# Editing a nanobody against endoribonuclease YbeY

The surface this nanobody covers on YbeY, an endoribonuclease from Gammaproteobacteria, is made of loops, parts of helices and a little strand. It mixes aromatic and aliphatic side chains with polar groups and exposed backbone.

Target sequence: MLLGTRWSKKLLRLMIISNKKLQVEFFKQPNYITKTSNKLEKIIKDFSSFFSINEINLEISFCSAQEIKRINKQFRGQDKPTNVLSFPDENLTNISIICNGEILICNDILLAEAKDQNKEIFNHFVHLLVHSMLHIVGYGHEQENDAILMENNEVKFLSKIGISDPYK

Starting nanobody: QVQLQESGGGLVQPGGSLRLSCAASGFTSNTLIMSWVRQAPGEGREWVSSINVDLGLTFYAKSVKGRFTIARDNVKNTLYLLMDSLKSDDTAVYYCAKVSSEDDEWVVSWGQGTQVTVSS

This is the structural model for those sequences.
Amino acid sequence: MLLGTRWSKKLLRLMIISNKKLQVEFFKQPNYITKTSNKLEKIIKDFSSFFSINEINLEISFCSAQEIKRINKQFRGQDKPTNVLSFPDENLTNISIICNGEILICNDILLAEAKDQNKEIFNHFVHLLVHSMLHIVGYGHEQENDAILMENNEVKFLSKIGISDPYK
Amino acid sequence: QVQLQESGGGLVQPGGSLRLSCAASGFTSNTLIMSWVRQAPGEGREWVSSINVDLGLTFYAKSVKGRFTIARDNVKNTLYLLMDSLKSDDTAVYYCAKVSSEDDEWVVSWGQGTQVTVSS
């Protein structure tokens, strides 16, 4: 866990999605996330099945724009806020694909984006979650075709779960 | 019954390139992932790269990103690993592996391995 000693150890864990292959922990999540835990569990299971992901182990934390700006500067060299940062763990010992890592989200930016784009906040969150999980599993970045293929499969998955194409 | 057969290994100088092949007579409709794994002398097995069969999505270990390319020929049912900018640390036996779903379990099948030696 790359960020666990700095901020996640001080946060109270407020929601867990857990089963045989899933351990997804949320910290300081907004109410719309808490109220949708069963729906989120199904979406994460569907993600695992669709992308052939063996295990998902994630810590998802919500923070202020000031906090995410500080972290973005520290780990990405960018002194600006952002909607999401994702931090994959290493996949050193597993021939299966696993989604292990940490996701940091600024809910205020997500809310502003959803309002500006006339989107439901839950659907916008799910899009960013799926995108972040794909980043954590480490899609190929040697070829431009790899990026296009990943985006097409992201759209296909979102459509399967009832979320319209976020890239139109 | 599943037979994975690697080829293309050899001796190469640092900075050189090789292409490994894995002919797969046993790949079936329940195959989820095709992978390359390597084992250096005296070390454990290290995952190198995988491809999701249905979606064609590719994944790489940090140590090989930007240098190695996994590819699949769907017509020949052959898996490739293109290795560029080889380093002495890449010296290992390279195994092709298949991950399949059998009775809700993920099952791994291994090839025989092909030796890659990077030597100055």
């Amino acid at each position: 866990m790359l960020l666990g000693t700095r901020w996640s150890k001080k946060l109270l864990r407020l929601m867990i999605i857990s089963n045989k292959k899933l351990q997804v922990e949320f910290f300081k999540q907004p109410n719309y996330i808490t109220k949708t835990s069963n729906k989120l569990e199904k979406i994460i299971k569907d993600f695992s099945s669709f992308f052939s992901i063996n295990e998902i182990n994630l810590e998802i934390s919500f923070c202020s724009a000031q906090e995410i700006k500080r972290i973005n500067k520290q780990f990405r060299g960018q002194d600006k806020p952002t909607n999401v940062l994702s931090f994959p763990d290493e996949n050193l010992t597993n021939i299966s694909i696993i989604c292990n890592g940490e996701i940091l989200i600024c809910n205020d930016i997500l809310l502003a984006e959803a309002k500006d784009q006339n989107k439901e906040i839950f659907n916008h969150f799910v899009h960013l979650l799926v995108h972040s999980m794909l980043h954590i599993v480490g899609y190929g970045h040697e070829q431009e075709n790899d990026a296009i293929l990943m985006e097409n499969n992201e759209v296909k998955f979102l459509s399967k779960i009832g979320i319209s194409d976020p890239y139109k | 019954q599943v037979q994975l057969q690697e080829s293309g290994g050899g001796l190469v100088q640092p900075g050189g390139s090789l292409r490994l092949s894995c002919a797969a007579s046993g790949f079936t409709s329940n195959t989820l992932i095709m992978s390359w794994v390597r084992q250096a002398p005296g070390e454990g097995r290290e995952w190198v790269s995988s491809i999701n069969v249905d979606l064609g999505l590719t994944f790489y270990a940090k140590s090989v990103k930007g240098r190695f390319t996994i590819a699949r020929d769907n017509v020949k049912n052959t898996l490739y690993l293109l290795m560029d900018s080889l380093k002495s640390d890449d010296t290992a036996v390279y195994y092709c592996a298949k991950v399949s779903s059998e009775d809700d379990e993920w099952v791994v099948s291994w090839g025989q391995g092909t030796q890659v030696t990077v030597s100055s």

Residues are numbered sequentially along each chain, not by an antibody scheme. At the start, the binder's CDR2 lies against target Phe50, Phe51, Leu149 and the stretch around Tyr139. Its CDR1 and CDR3 meet target Ser52, and join framework residues around target Ile95.

All structures and binding changes described here are a computational model's predictions, not observations. Each variant is made from the parent sequence, meaning the best design so far, and compared with it. Edits are always in the binder.

## Variant 1: Ser35Tyr

What happens when a small CDR1 serine becomes tyrosine?

Prediction: The variant scores below the parent sequence and is dropped. Binder Ser35 hydrogen-bonds to the backbone of target Ile95. With tyrosine the model cannot place the binder reliably, so crowding by the ring is only a plausible explanation.

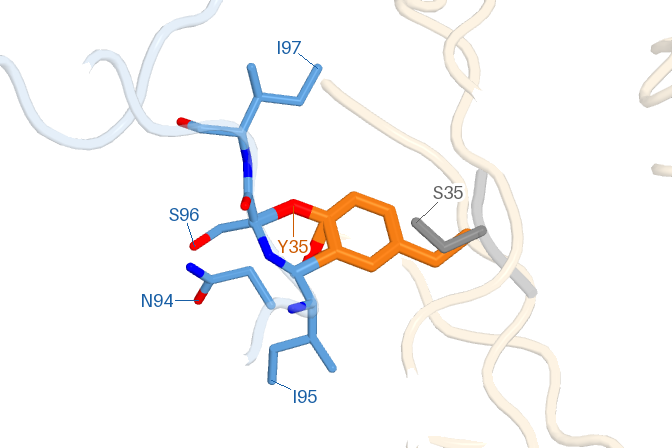
Ser35Tyr beside target Asn94 to Ile97, with the old side chain gray, the new one orange and target residues blue. The close-ups each come from a single predicted structure, whose polar contacts are dashed; the text goes by what most predictions agree on, which may be fewer bonds.

## Variant 2: Leu57Gln

How does a polar amide fare in place of this CDR2 leucine?

Prediction: The two score about level, and the parent sequence stays. Binder Leu57 rests against target Phe51 and Leu149, while glutamine meets target Tyr139 and Leu149. Elsewhere, hydrogen bonds to target Ser52 and Gly140 disappear, as does the contact of binder Val37 with target Ile95, at no evident net cost.

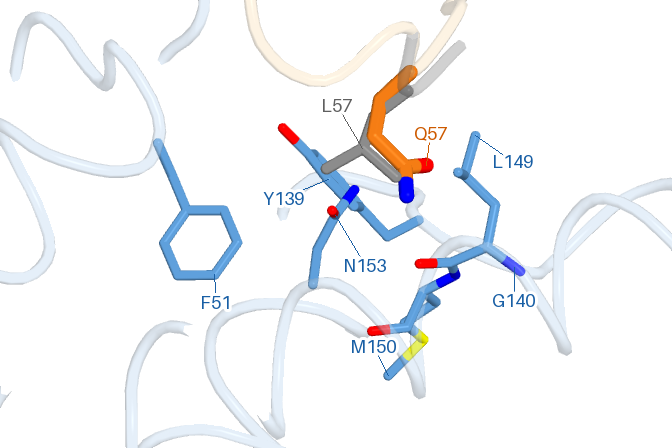
Leu57Gln among target Phe51, Tyr139 and Leu149.

## Variant 3: Asn52Glu/Val108Leu

What comes of a negative charge in CDR2 and a longer side chain in CDR3?

Prediction: The pair is less likely to bind, by the model, and is not kept. In the parent sequence, Asn52 hydrogen-bonds to target Ser52 and the target Phe51 backbone, while binder Val108 touches target Ile95. The variant's placement is uncertain. Glutamate lacks asparagine's hydrogen-bond donor, but either edit could be responsible.

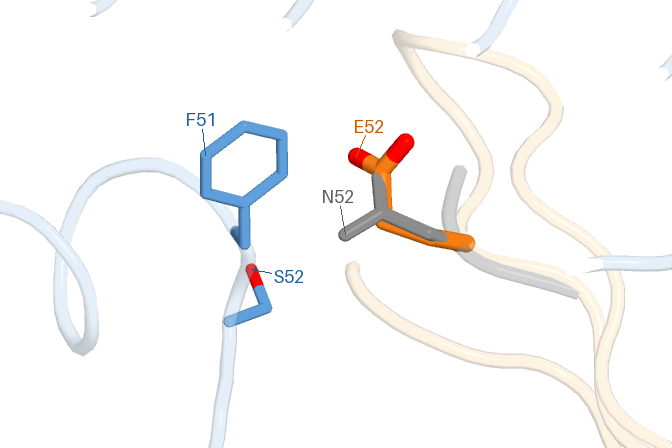
Asn52Glu near target Phe51 and Ser52, with the variant laid onto the earlier design's pose.

## Variant 4: Ile33Pro/Ala97Ser

How does proline in CDR1 combine with serine at the base of CDR3?

Prediction: This variant scores far below the parent sequence and is discarded. Binder Ile33 lies against target Ser52, whereas binder Ala97 only grazes target Ile95. No dependable arrangement emerges after the edits. Proline may distort CDR1 by restricting its backbone, though its effect is not isolated.

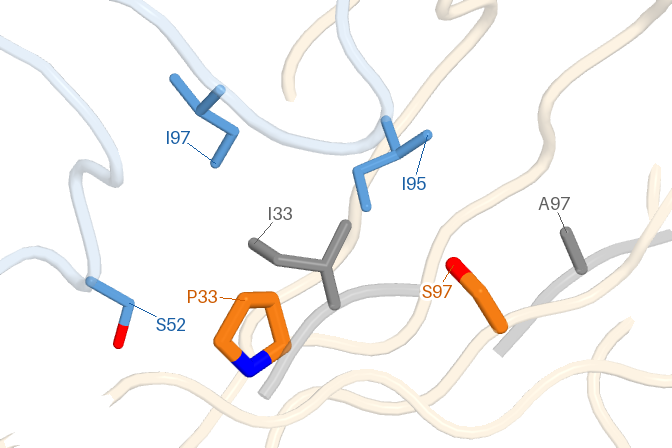
Ile33Pro/Ala97Ser with target Ser52, Ile95 and Ile97.

## Variant 5: Leu55Phe

What does an aromatic ring do at this CDR2 position?

Prediction: The modelled interaction gets much weaker, so leucine stays. Binder Leu55 nestles against target Phe50 and Phe51. Aromatic rings can pack well together, but this variant yields no trustworthy complex. The broad, rigid ring may not fit where leucine does.

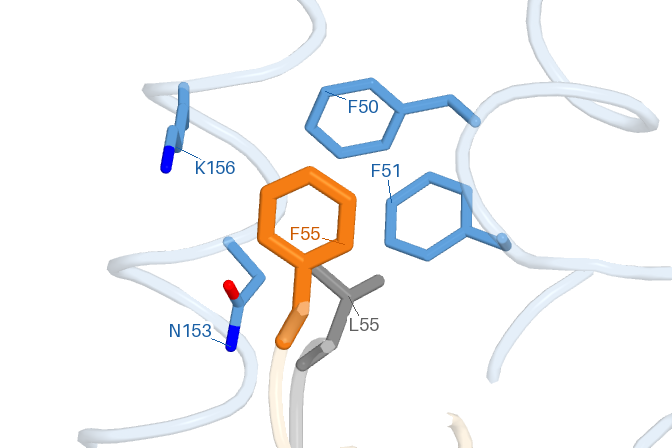
Leu55Phe beside target Phe50, Phe51 and Asn153.

## Variant 6: Leu57Met/Thr58Lys

What if two CDR2 neighbours both become long and flexible?

Prediction: The variant scores above the parent sequence and replaces it. Binder Met57 keeps leucine's contacts with target Phe51 and Leu149 and also reaches target Leu134, Tyr139 and Asn153. Binder Lys58 merely brushes the surface, giving up threonine's backbone hydrogen bond to target Gly140.

Nearby, binder Tyr60 gains a backbone hydrogen bond with target Gly138 and binder Ser50 meets target Ile97, while binder Val99 eases off target Ile95. Methionine's reach into a largely hydrophobic patch could explain the gain, but the two edits are not separated.

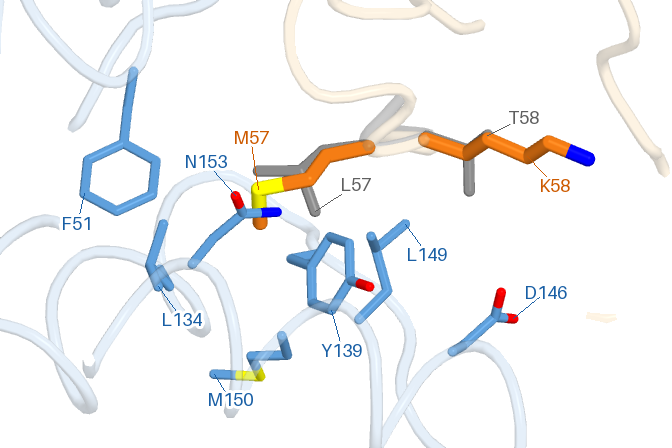
Leu57Met/Thr58Lys with target Phe51, Leu134, Tyr139, Leu149 and Asn153.

## Variant 7: Phe59Ile

How does a branched aliphatic side chain compare with this CDR2 ring?

Prediction: The modelled interaction gets stronger, and Ile59 is carried forward. It retains phenylalanine's contacts with target Ile97, Gly138 and Tyr139, though not Val137. Binder Lys65 gains a salt bridge to target Glu142, while binder Tyr60 loses its backbone bond and binder Met57 leaves target Leu134. The smaller side chain may let this face settle more favorably.

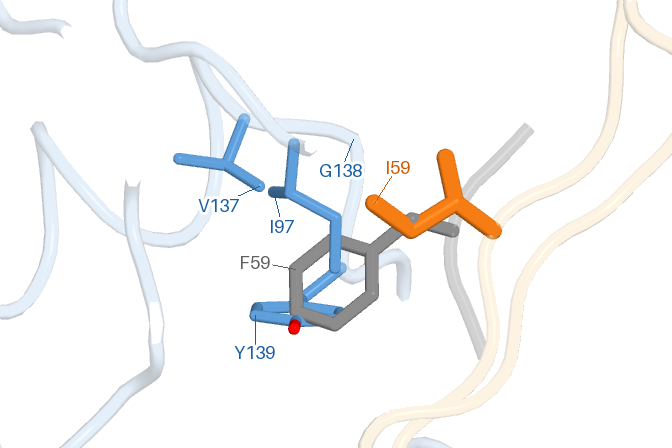
Phe59Ile against target Ile97, Val137, Gly138 and Tyr139.

## Variant 8: Met57Ile

What follows when position 57 also takes isoleucine?

Prediction: It comes out behind, and methionine remains. Both side chains touch target Phe51, Tyr139, Leu149, Met150 and Asn153, so their partners do not explain the difference. Binder Trp47 does lose contact with target Ile95, perhaps because branching near the backbone shifts how the binder sits.

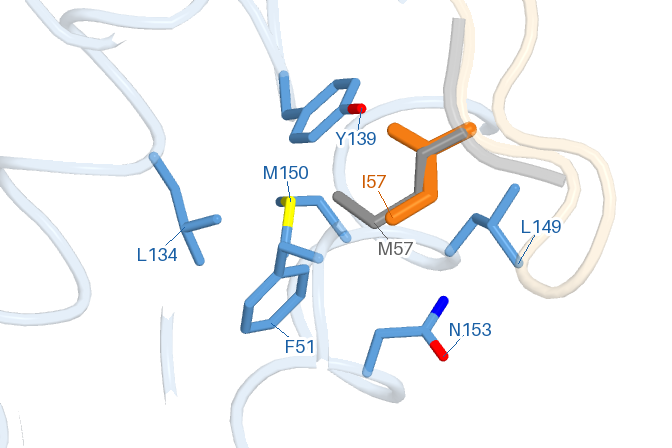
Met57Ile among target Phe51, Tyr139, Leu149, Met150 and Asn153.

## Variant 9: Asn52Tyr

What is the effect of exchanging this CDR2 amide for a phenol ring?

Prediction: By the model, the variant is far less likely to bind, and it is set aside. Binder Tyr52 keeps asparagine's hydrogen bond to the target Phe51 backbone and adds packing against target Phe51, Ser52 and Ile97. However, binder Met57 loses target Met150, and binder Ile59 loses target Tyr139. The ring may make its contacts at the expense of the rest of CDR2.

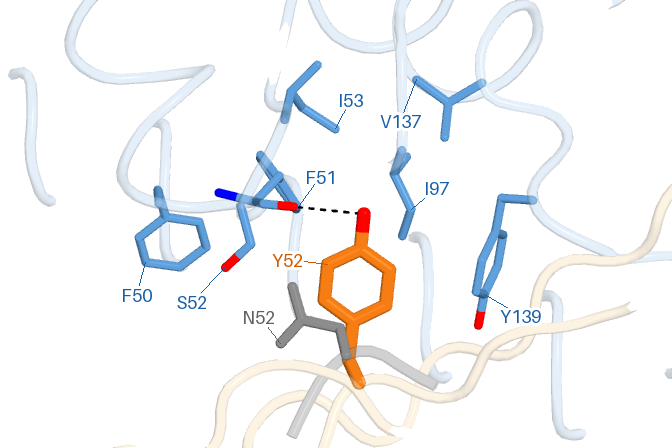
Asn52Tyr with target Phe51, Ser52, Ile97 and Tyr139.

## Variant 10: Leu55Met

How does an unbranched hydrophobic side chain do at position 55?

Prediction: Methionine scores below leucine and is not adopted. Both lie against target Phe50, Phe51 and Asn153, but the hydrogen bond from the binder's backbone here to target Asn153 is lost. Leucine's shape may hold the loop in a better position.

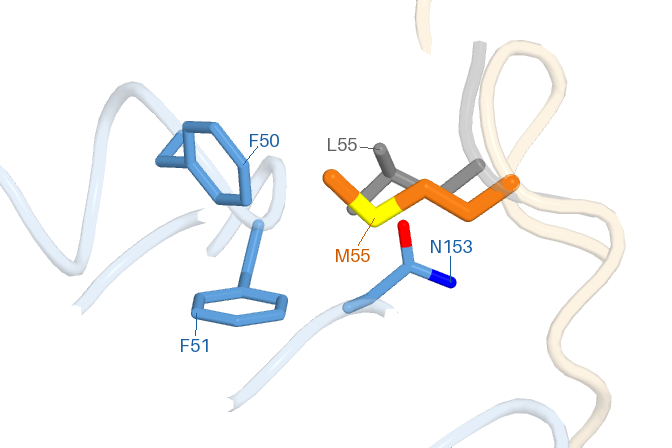
Leu55Met next to target Phe50, Phe51 and Asn153.

## Variant 11: Leu55Phe

What does phenylalanine do here now that binder positions 57 to 59 have changed?

Prediction: It again comes out far behind, leaving the parent sequence as it is. Binder Phe55 touches target Phe50 and Asn153, but lacks leucine's contact with target Phe51 and its backbone bond to target Asn153. With methionine also disfavored, shape seems to matter here beyond hydrophobicity alone.

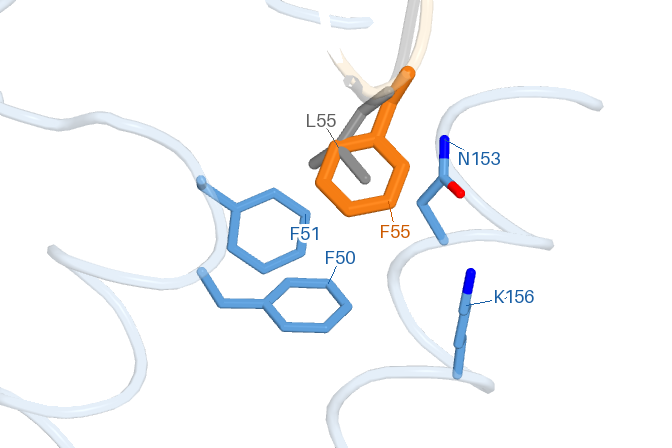
Leu55Phe with target Phe50, Phe51, Asn153 and Lys156.

## Variant 12: Ile33Tyr/Trp106Arg

What if CDR1 gains an aromatic side chain while CDR3 trades one for a positive charge?

Prediction: The modelled interaction is essentially unchanged, and neither edit is kept. Binder Ile33 touches target Ser52 and Ile97; tyrosine lies against target Ser96 and Ile97 and hydrogen-bonds to the backbone of target Ile95 and Ile97.

Binder Trp106 covers target Ser52, Ile53 and Asn54. Arginine keeps the Asn54 contact and bonds to the Ile53 backbone, but sits near the like charge of target Lys21. Gains and losses may cancel.

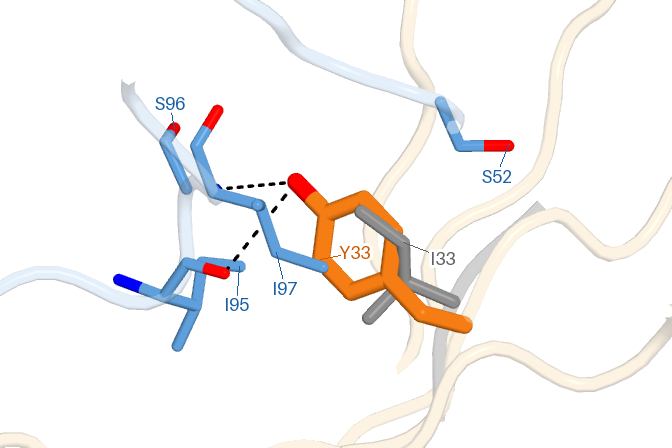
Ile33Tyr beside target Ser52, Ile95, Ser96 and Ile97.

## Variant 13: Val99Ile/Trp106Arg

How does the same arginine fare alongside a slightly larger aliphatic residue in CDR3?

Prediction: The variant roughly ties with the parent sequence, which is retained. Binder Val99 hardly reaches target Ile95 and Ser96, whereas isoleucine sits against Ile95. Binder Arg106 keeps only target Asn54 of tryptophan's partners, and the backbone of binder Gly66 gains a hydrogen bond to target Glu142. Packing added in one place may offset packing lost in another.

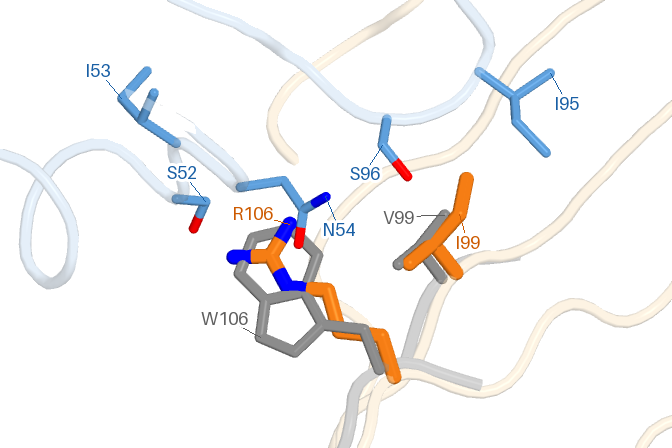
Val99Ile/Trp106Arg with target Ser52, Ile53, Asn54 and Ile95.

## Variant 14: Ile33Tyr/Val99Ile

What happens when these two edits are paired, with binder Trp106 left in place?

Prediction: The pair comes out ahead, and both edits enter the parent sequence. Binder Tyr33 keeps isoleucine's contacts with target Ser52 and Ile97, and adds hydrogen bonds to target Tyr139 and the backbone of target Phe51 and Ser52. Binder Ile99 again closes on target Ile95.

Binder Leu32 now meets target Ser52, binder Trp106 reaches target Ile97, and the backbone of binder Asp104 bonds to target Lys21, although binder Val37 leaves target Ile95. Arg106 may have masked a benefit in the previous two variants, or these edits may need each other; neither is tested alone.

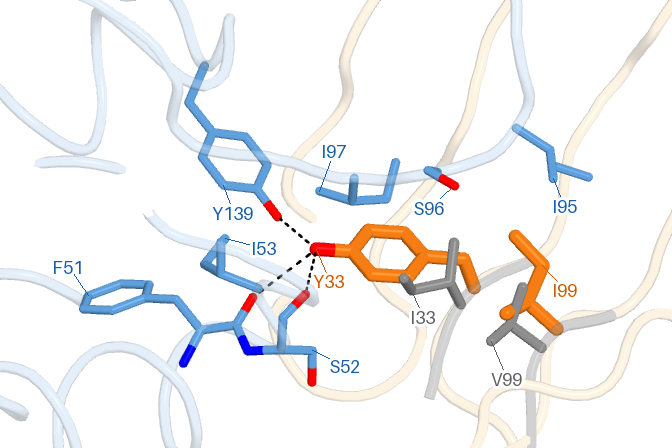
Ile33Tyr/Val99Ile among target Phe51, Ser52, Ile95, Ile97 and Tyr139.

## Variant 15: Trp106Pro

What does proline do in place of this CDR3 tryptophan?

Prediction: Binding becomes much less likely, by the model, so tryptophan stays. Binder Trp106 spans target Ser52, Ile53, Asn54 and Ile97, while proline only skims target Lys21 and Asn54. Binder Tyr33 also lets go of target Phe51 and Ser52 and bonds to the target Ile97 backbone instead. Since arginine is tolerated in earlier pairs, proline's short reach or constrained backbone may matter beyond the loss of the indole.

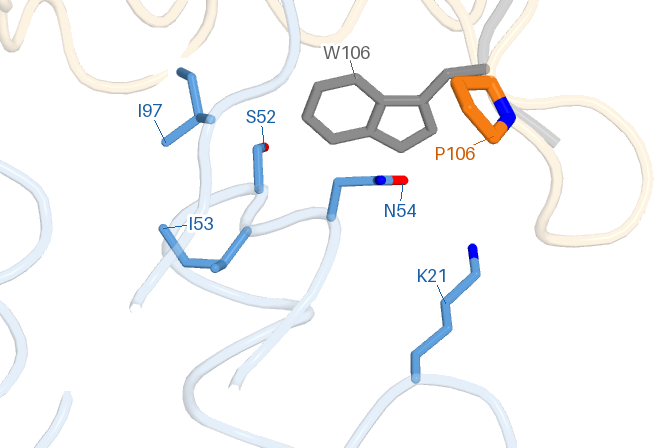
Trp106Pro near target Lys21, Ser52, Ile53, Asn54 and Ile97.

## Variant 16: Ser50Gly

What comes of removing a small CDR2 side chain?

Prediction: The variant scores below the parent sequence and is dropped. Binder Ser50 has only a glancing contact with target Ile97, and glycine has no consistent partner. That hardly explains the result; glycine's flexibility might loosen the base of CDR2.

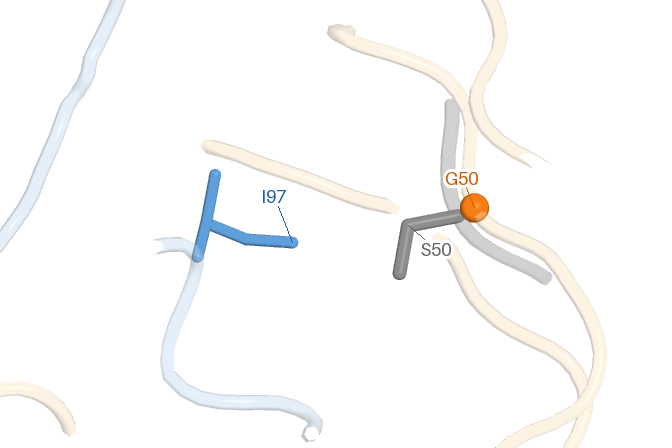
Ser50Gly beside target Ile97.

## Variant 17: Leu32Val/Ile59Phe

How does a shorter CDR1 side chain combine with a return to phenylalanine at position 59?

Prediction: The modelled interaction gets far weaker, and neither edit is carried forward. Binder Val32 scarcely reaches target Ser52, where leucine rests. Binder Phe59 exchanges target Ile97 for Val137, binder Tyr33 loses its bond to target Tyr139, and binder Trp47 moves from target Asn94 and Ile95 to Ile97. Binder Val37 and Tyr60 regain contacts, apparently without compensating. The result fits the earlier preference for Ile59, though Val32 may contribute.

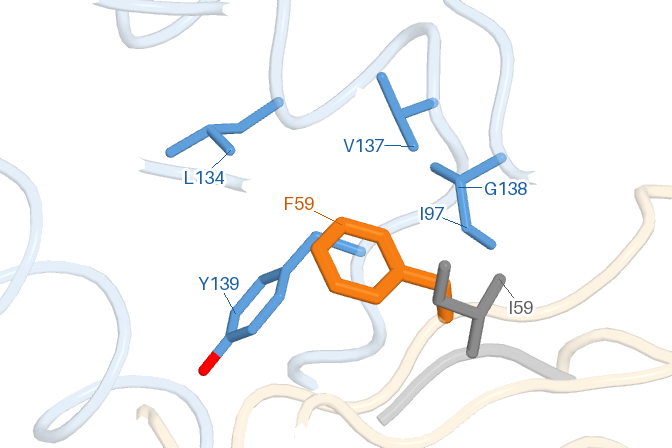
Ile59Phe with target Ile97, Val137, Gly138 and Tyr139.

## Variant 18: Val108Gly

What if this CDR3 valine becomes glycine?

Prediction: Glycine comes out behind, and valine is retained. Binder Val108 presses against target Ile95, a contact that nearly vanishes with glycine. Binder Trp47 loses the same partner, suggesting that valine helps hold a hydrophobic cluster together.

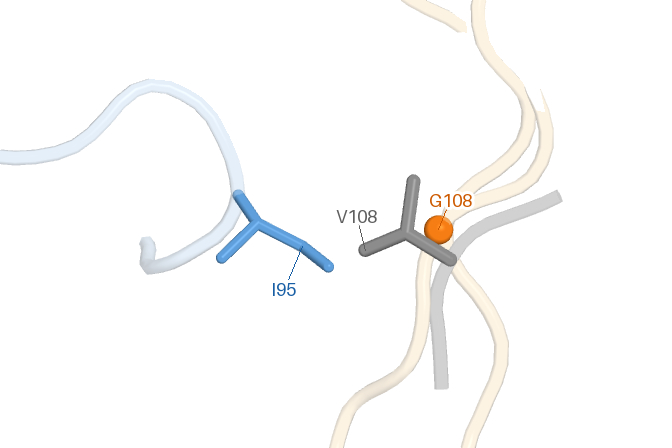
Val108Gly next to target Ile95.

## The resulting design: Ile33Tyr/Leu57Met/Thr58Lys/Phe59Ile/Val99Ile

Variant 14 is the best design overall. It scores far above the starting nanobody in the prediction, and its interface is modelled with confidence.

Final sequence: QVQLQESGGGLVQPGGSLRLSCAASGFTSNTLYMSWVRQAPGEGREWVSSINVDLGMKIYAKSVKGRFTIARDNVKNTLYLLMDSLKSDDTAVYYCAKISSEDDEWVVSWGQGTQVTVSS

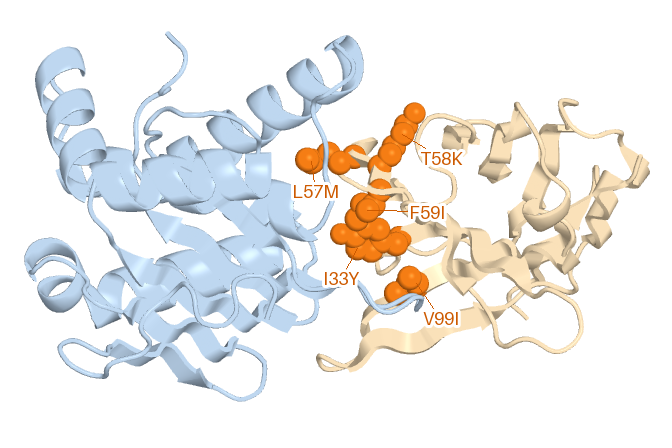
The whole final complex, with the target pale blue, the binder pale orange and side chains that differ from the start as orange spheres.

## What this target wants from a binder

The predictions favor aliphatic side chains of particular shapes in CDR2. Leucine at binder position 55 suits target Phe50 and Phe51, methionine at 57 reaches among target Phe51, Tyr139 and the helix bearing Leu149, and isoleucine at 59 fits against target Ile97, Gly138 and Tyr139.

Around target Ser52, they favor hydrogen bonding to exposed backbone together with broad packing. Binder Asn52 and Tyr33 supply the bonds, while binder Leu32 and Trp106 cover the surface. Target Ile95 is best surrounded by mostly hydrophobic partners: binder Trp47, Ile99, Val108 and Trp110, with a small Ser35. The support for Tyr33 and Ile99 applies to them as a pair, and Lys58 has no demonstrated benefit of its own.

The predictions argue against aromatic rings at binder positions 35, 52, 55 and 59, methionine at 55, isoleucine at 57, glycine at 50 or 108, and proline at 106. Proline at 33 and glutamate at 52 are also suspect, though each appears only alongside another edit. Added contacts alone do not ensure a better prediction, so judge each side chain also by what happens to its neighbours.